# Side-chain choices in a minibinder against ribosomal protein S24e

Target, archaeal 30S ribosomal protein S24e: MQVIDRKDNPLLNRVEIRFVWDHPNSPTPDLSQMVSAAAKAEPGSKEELIFIKNVSTRFGMPRTTGLALVYSTEEASSIEPDFIVERHKKVRGDDSVADGEGGDE

Starting binder, 84 residues: SRRMRRRRILKRARKLLAILFRRLDAKFGKGTAIVRRIKRRLRRAMYRKADRALNNEPDKSDDQLGDQIINYLAGLYERIVANL

The site on the target combines a loop carrying Pro10, Leu11 and Leu12, the adjoining Asn13, a largely helical stretch from Glu75 to Phe83, and Lys53 on a strand. The binder meets it with helix 1, rich in arginine and lysine, and with helix 3. All structures and binding effects described here are computed, and none has been measured.

Each variant is compared with the parent, meaning the best design up to that point. Changes always refer to binder residues.

## Helix 1 along the target surface

p.Leu20Phe is predicted to strengthen binding to the target greatly. The original leucine rests against target Leu11, which the phenylalanine only grazes, and binder Arg23 also loses its packing there. However, binder Arg12 now packs against target Ile79, and binder Leu16 against target Leu12. The larger ring may therefore help by shifting how the helix sits. This variant becomes the parent.

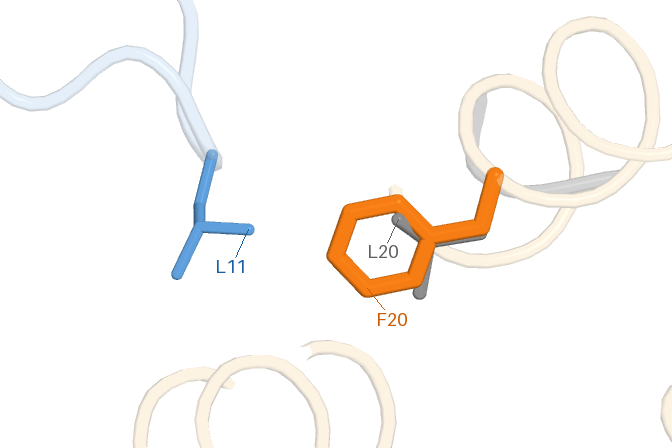
p.Leu20Phe beside target Leu11, with the old side chain in gray, the new one in orange and the target in blue. Only one of the repeated predictions is pictured each time, with dashes for its possible hydrogen bonds; the text counts only contacts that most of the models share.

The p.Lys15Tyr substitution sharply reduces predicted affinity. Lys15 lies against target Ser78 in the parent, while the tyrosine variant cannot be placed reliably on the target. A rigid ring may fit poorly where a flexible, positive chain borders an acidic stretch. Lysine stays.

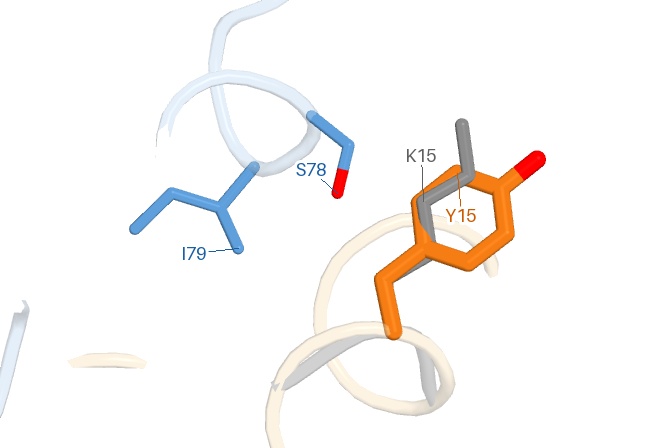
p.Lys15Tyr overlaid on the parent's pose, with target Ser78 and Ile79.

Computed for p.Arg23Tyr: weaker binding to the target. Arg23 hydrogen-bonds to target Asn13 and to the backbone of Pro10 and Leu11. Tyrosine merely brushes Leu11 and Asn13, and although binder Phe20 gains packing against target Leu11, that apparently cannot replace the guanidinium group's hydrogen bonds.

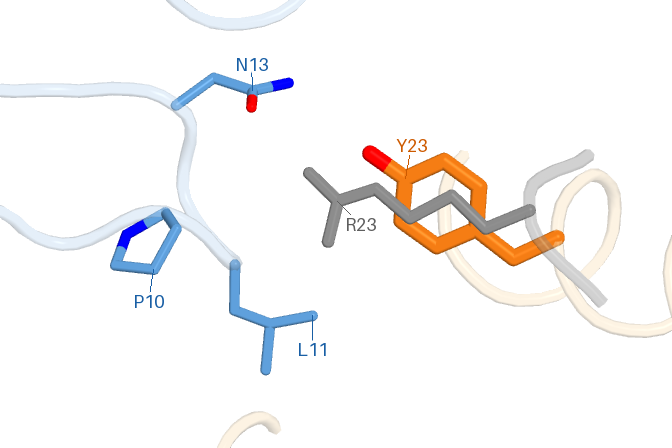
p.Arg23Tyr with target Pro10, Leu11 and Asn13.

## Charged contacts on helices 1 and 3

For p.Glu78Lys, the predicted effect on binding is roughly neutral. Either side chain at this helix 3 position leans on target Leu11, and the variant adds a contact from binder Ala74 to that leucine. Tolerance of a charge reversal suggests that the contact uses the side chain's hydrocarbon stem. The parent keeps glutamate.

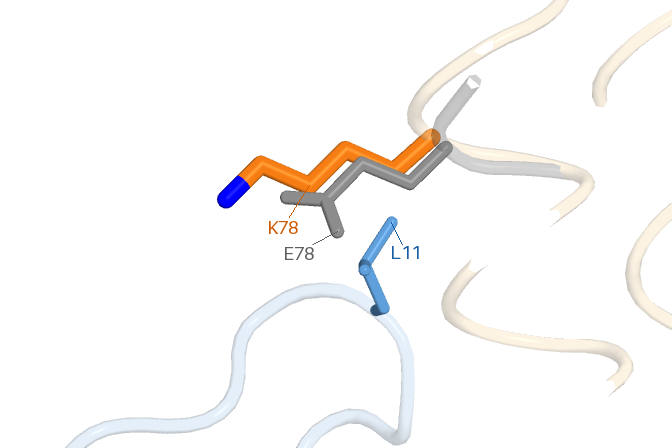
p.Glu78Lys next to target Leu11.

With p.Arg22Ala, modelled binding weakens. Arg22 on helix 1 forms a salt bridge with target Glu75, whereas alanine has neither the charge nor the reach and makes no lasting contact. Binder Ala74 again picks up target Leu11, seemingly too little to compensate, so arginine is retained.

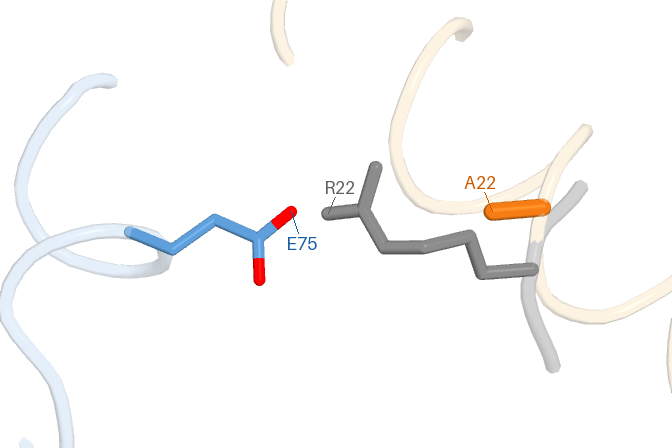
p.Arg22Ala next to target Glu75.

## The middle and end of helix 3

The change p.Ile70Val gives a much looser predicted hold on the target. Ile70 touches target Leu12 and Ile79, linking the loop and helical parts of the site. With valine, no dependable bound arrangement emerges. Losing just one carbon may leave this hydrophobic junction underfilled.

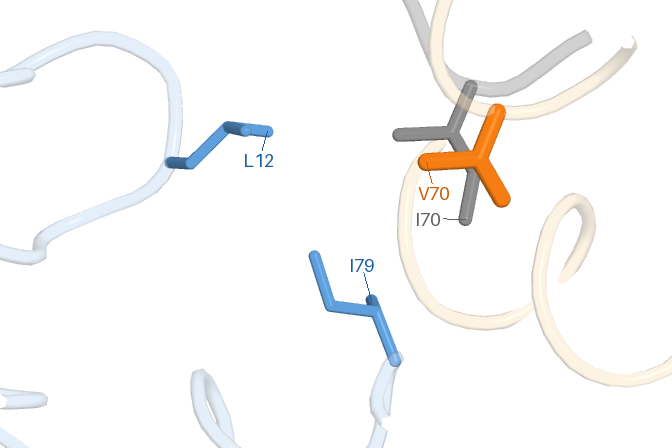
p.Ile70Val with target Leu12 and Ile79.

p.Ile69Val is predicted to strengthen binding. Neither isoleucine nor valine here keeps a contact with the target, but binder Asp63 and Asp67 each gain a salt bridge to target Lys53. The benefit is presumably indirect, perhaps a small adjustment in the seating of helix 3. Val69 joins Phe20 in the parent.

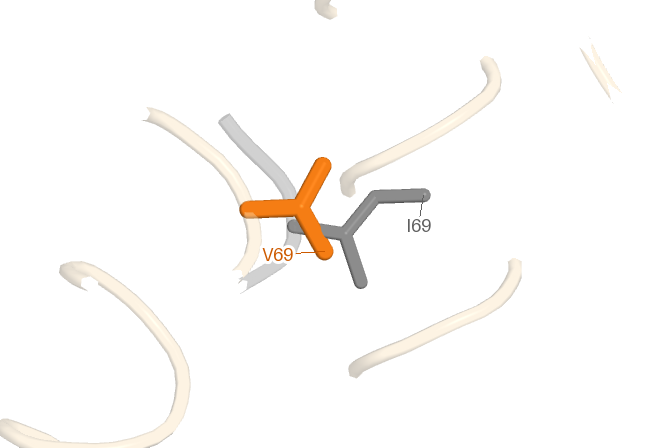
p.Ile69Val, with no target residue near enough to draw.

The p.Glu78Met substitution reduces computed affinity and is set aside. Methionine lies against target Leu11 just as glutamate does, so the contacts do not explain the loss. Given that lysine is tolerated, this position may prefer a charged, water-friendly tip of either sign.

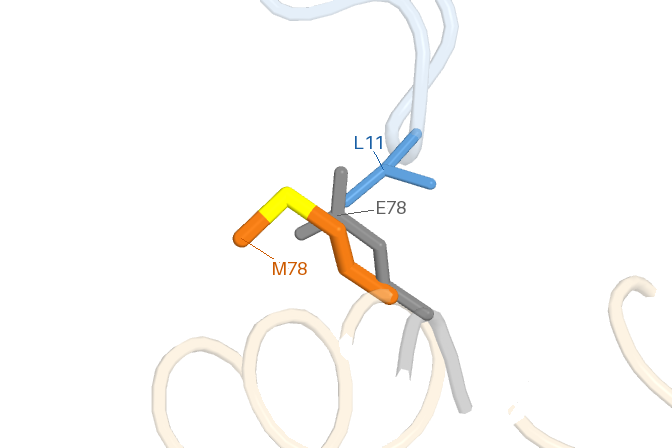
p.Glu78Met beside target Leu11.

## Helix 1 and the target backbone

Computed for p.Arg12Pro: much weaker binding. Despite sitting near the like charge of target Lys53, Arg12 hydrogen-bonds to the backbone of target Ile79 and packs against Ile79 and Pro81. Proline retains only the Pro81 contact. Binder Arg23 also loses its bond to target Asn13, and binder Asp63 its packing with Pro81. Proline lacks a backbone NH and may distort the helix, which would account for the wider losses.

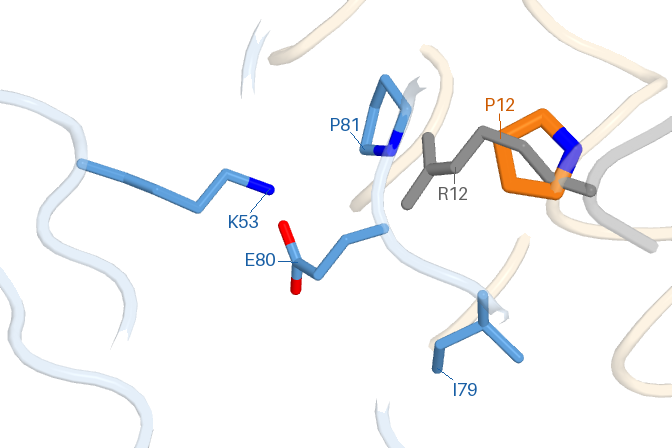
p.Arg12Pro among target Lys53, Ile79, Glu80 and Pro81.

For p.Arg23His, the computed call on binding is strongly unfavorable. In this parent, Arg23 hydrogen-bonds to target Asn13 and the Leu11 backbone, while histidine finds no steady partner. Together with the tyrosine result, this suggests that a polar ring cannot match arginine's reach and arrangement of donors.

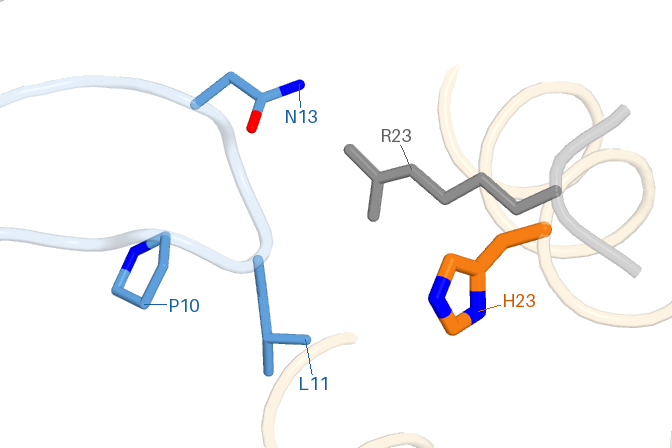
p.Arg23His facing target Pro10, Leu11 and Asn13.

## The contact face of helix 3

With p.Ala74Leu, predicted binding weakens severely. The parent's Ala74 sets its methyl group against target Leu11, and the leucine variant has no trustworthy placement. A likely reading is that the helix passes too close to the target loop to accept a bulkier group, even a hydrophobic one.

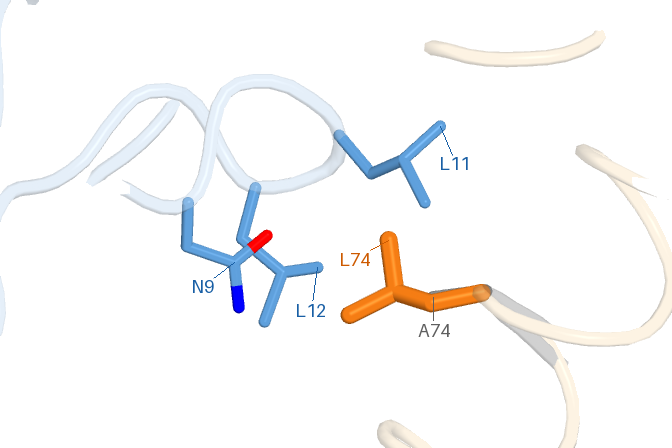
p.Ala74Leu overlaid on the parent's pose, with target Asn9, Leu11 and Leu12.

The change p.Asp67Thr makes the binder's expected hold far looser. Asp67 pairs with target Lys53, but neutral threonine makes no persistent contact. Binder Asp63 loses its own bridge to Lys53, and binder Ile70 comes away from target Leu12. In return, binder Arg12 is no longer close to Lys53 and binder Arg23 bonds to the target Pro10 backbone, apparently a poor trade. Aspartate stays.

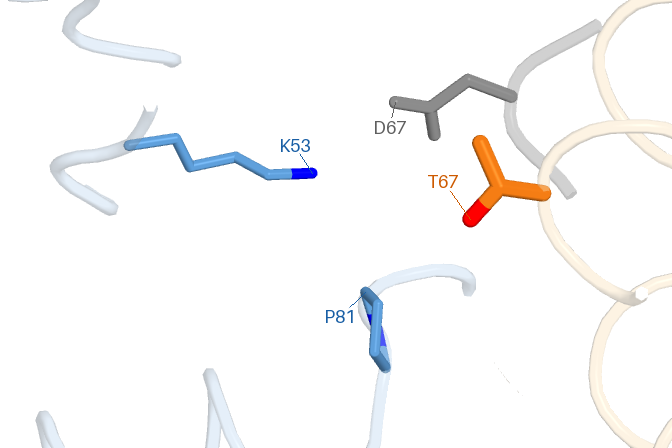
p.Asp67Thr with target Lys53 and Pro81.

## The edges of the interface

p.Ala26Arg is predicted to leave binding essentially unchanged. Neither residue at this helix 1 position engages the target consistently, so the added charge seems to have no partner. The change is not carried forward.

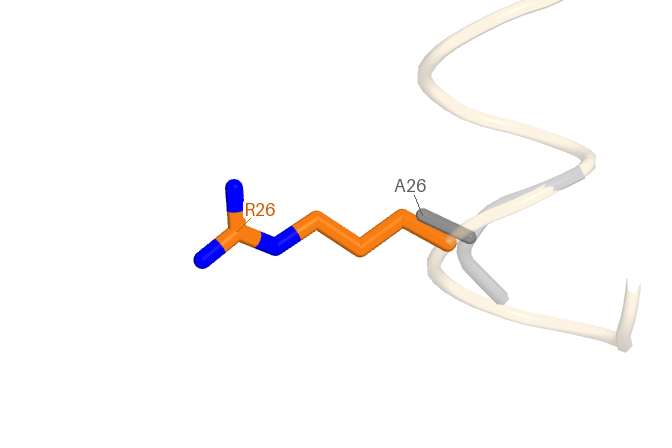
p.Ala26Arg, with no target residue within drawing range.

The p.Asp63Ser substitution enhances predicted affinity. In the parent, Asp63 on helix 3 forms a salt bridge with target Lys53 and touches Pro81. Serine gives these up and rests against target Phe83. A small neutral residue may suit this nonpolar patch better than a carboxylate, especially with binder Asp67 still pairing with Lys53. Ser63 enters the parent.

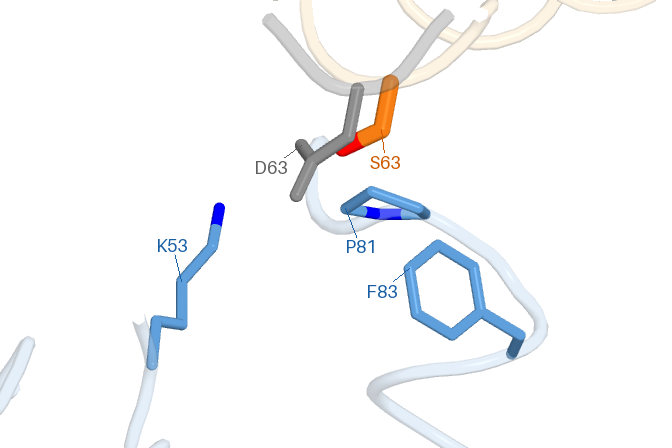
p.Asp63Ser with target Lys53, Pro81 and Phe83.

## Nonpolar and aromatic side chains across the interface

Computed for p.Ile19Phe: weaker binding to the target. Ile19 on helix 1 lies against target Glu75, a contact that phenylalanine fails to maintain. Binder Lys15 gains a hydrogen bond to the backbone of target Ser78, but the ring appears to be a poorer fit than the branched chain. Isoleucine is kept.

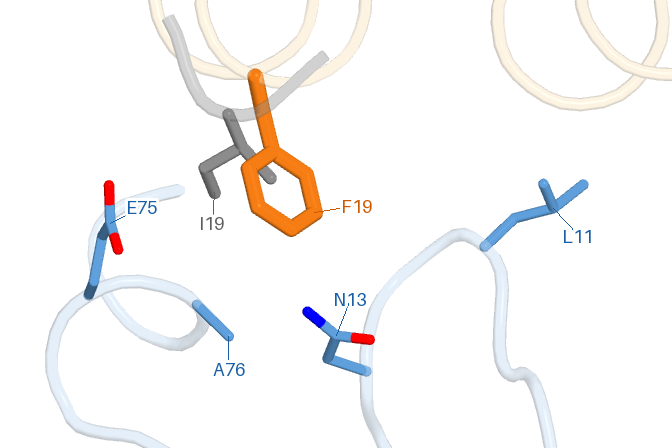
p.Ile19Phe among target Leu11, Asn13, Glu75 and Ala76.

For p.Leu16Met, the predicted effect on binding is unfavorable. Leu16 reaches from helix 1 to target Leu12 and Ile79, whereas methionine holds only Leu12. Leucine's forked end probably spans these residues better than an unbranched chain of similar size.

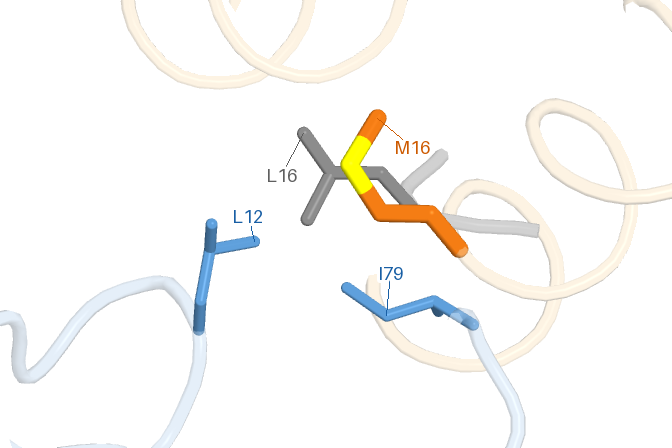
p.Leu16Met with target Leu12 and Ile79.

With p.Tyr77Ser, modelled binding weakens greatly. Tyr77 on helix 3 packs against target Leu11, and the serine variant's position on the target is uncertain. Serine keeps a hydroxyl but lacks the ring, which suggests that the broad aromatic surface is what matters.

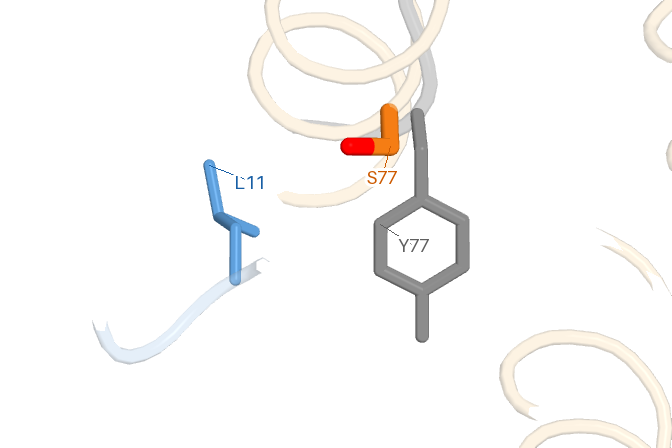
p.Tyr77Ser overlaid on the parent's pose, beside target Leu11.

## The interface as a whole

The best design in the series is p.Leu20Phe + p.Asp63Ser + p.Ile69Val. It is predicted to bind far better than the starting binder, and its interface is modelled with confidence.

Its sequence: SRRMRRRRILKRARKLLAIFFRRLDAKFGKGTAIVRRIKRRLRRAMYRKADRALNNEPDKSDSQLGDQVINYLAGLYERIVANL

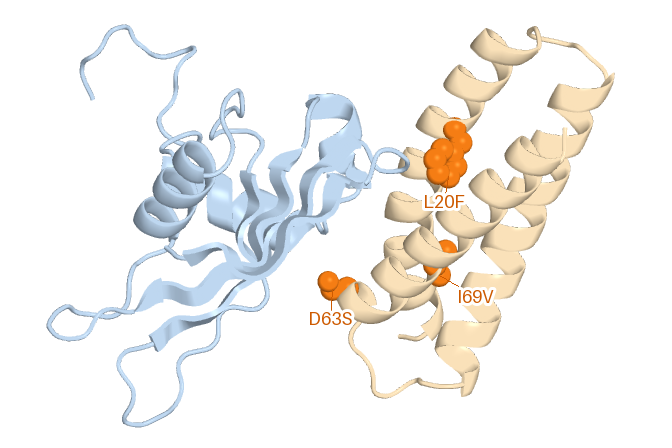
The whole final complex, with the target in pale blue, the binder in pale orange and side chains that differ from the start as orange spheres.

The predictions favor a closely fitted hydrophobic center. Binder Leu16 and Ile70 each span target Leu12 and Ile79, while a small Ala74 and an aromatic Tyr77 meet target Leu11. Isoleucine is preferred to phenylalanine at binder position 19. Phenylalanine at 20 and valine at 69 are favored too, probably through their influence on other contacts.

Around that center, the predictions favor arginines at binder positions 12 and 23 to hydrogen-bond with the target backbone, and a flexible Lys15 against target Ser78. Binder Arg22 and Asp67 supply the opposite charges for target Glu75 and Lys53. Binder Lys11 also pairs with target Asp82, though no variant tests it. Serine is preferred to aspartate at binder position 63, position 78 accepts glutamate or lysine, and position 26 accepts alanine or arginine.

On the same computed evidence, the things to avoid in the binder are proline at 12, the ring side chains tried at 15, 19 and 23, methionine at 16 or 78, extra bulk at 74, shorter side chains at 70 or 77, and loss of the charge at 22 or 67.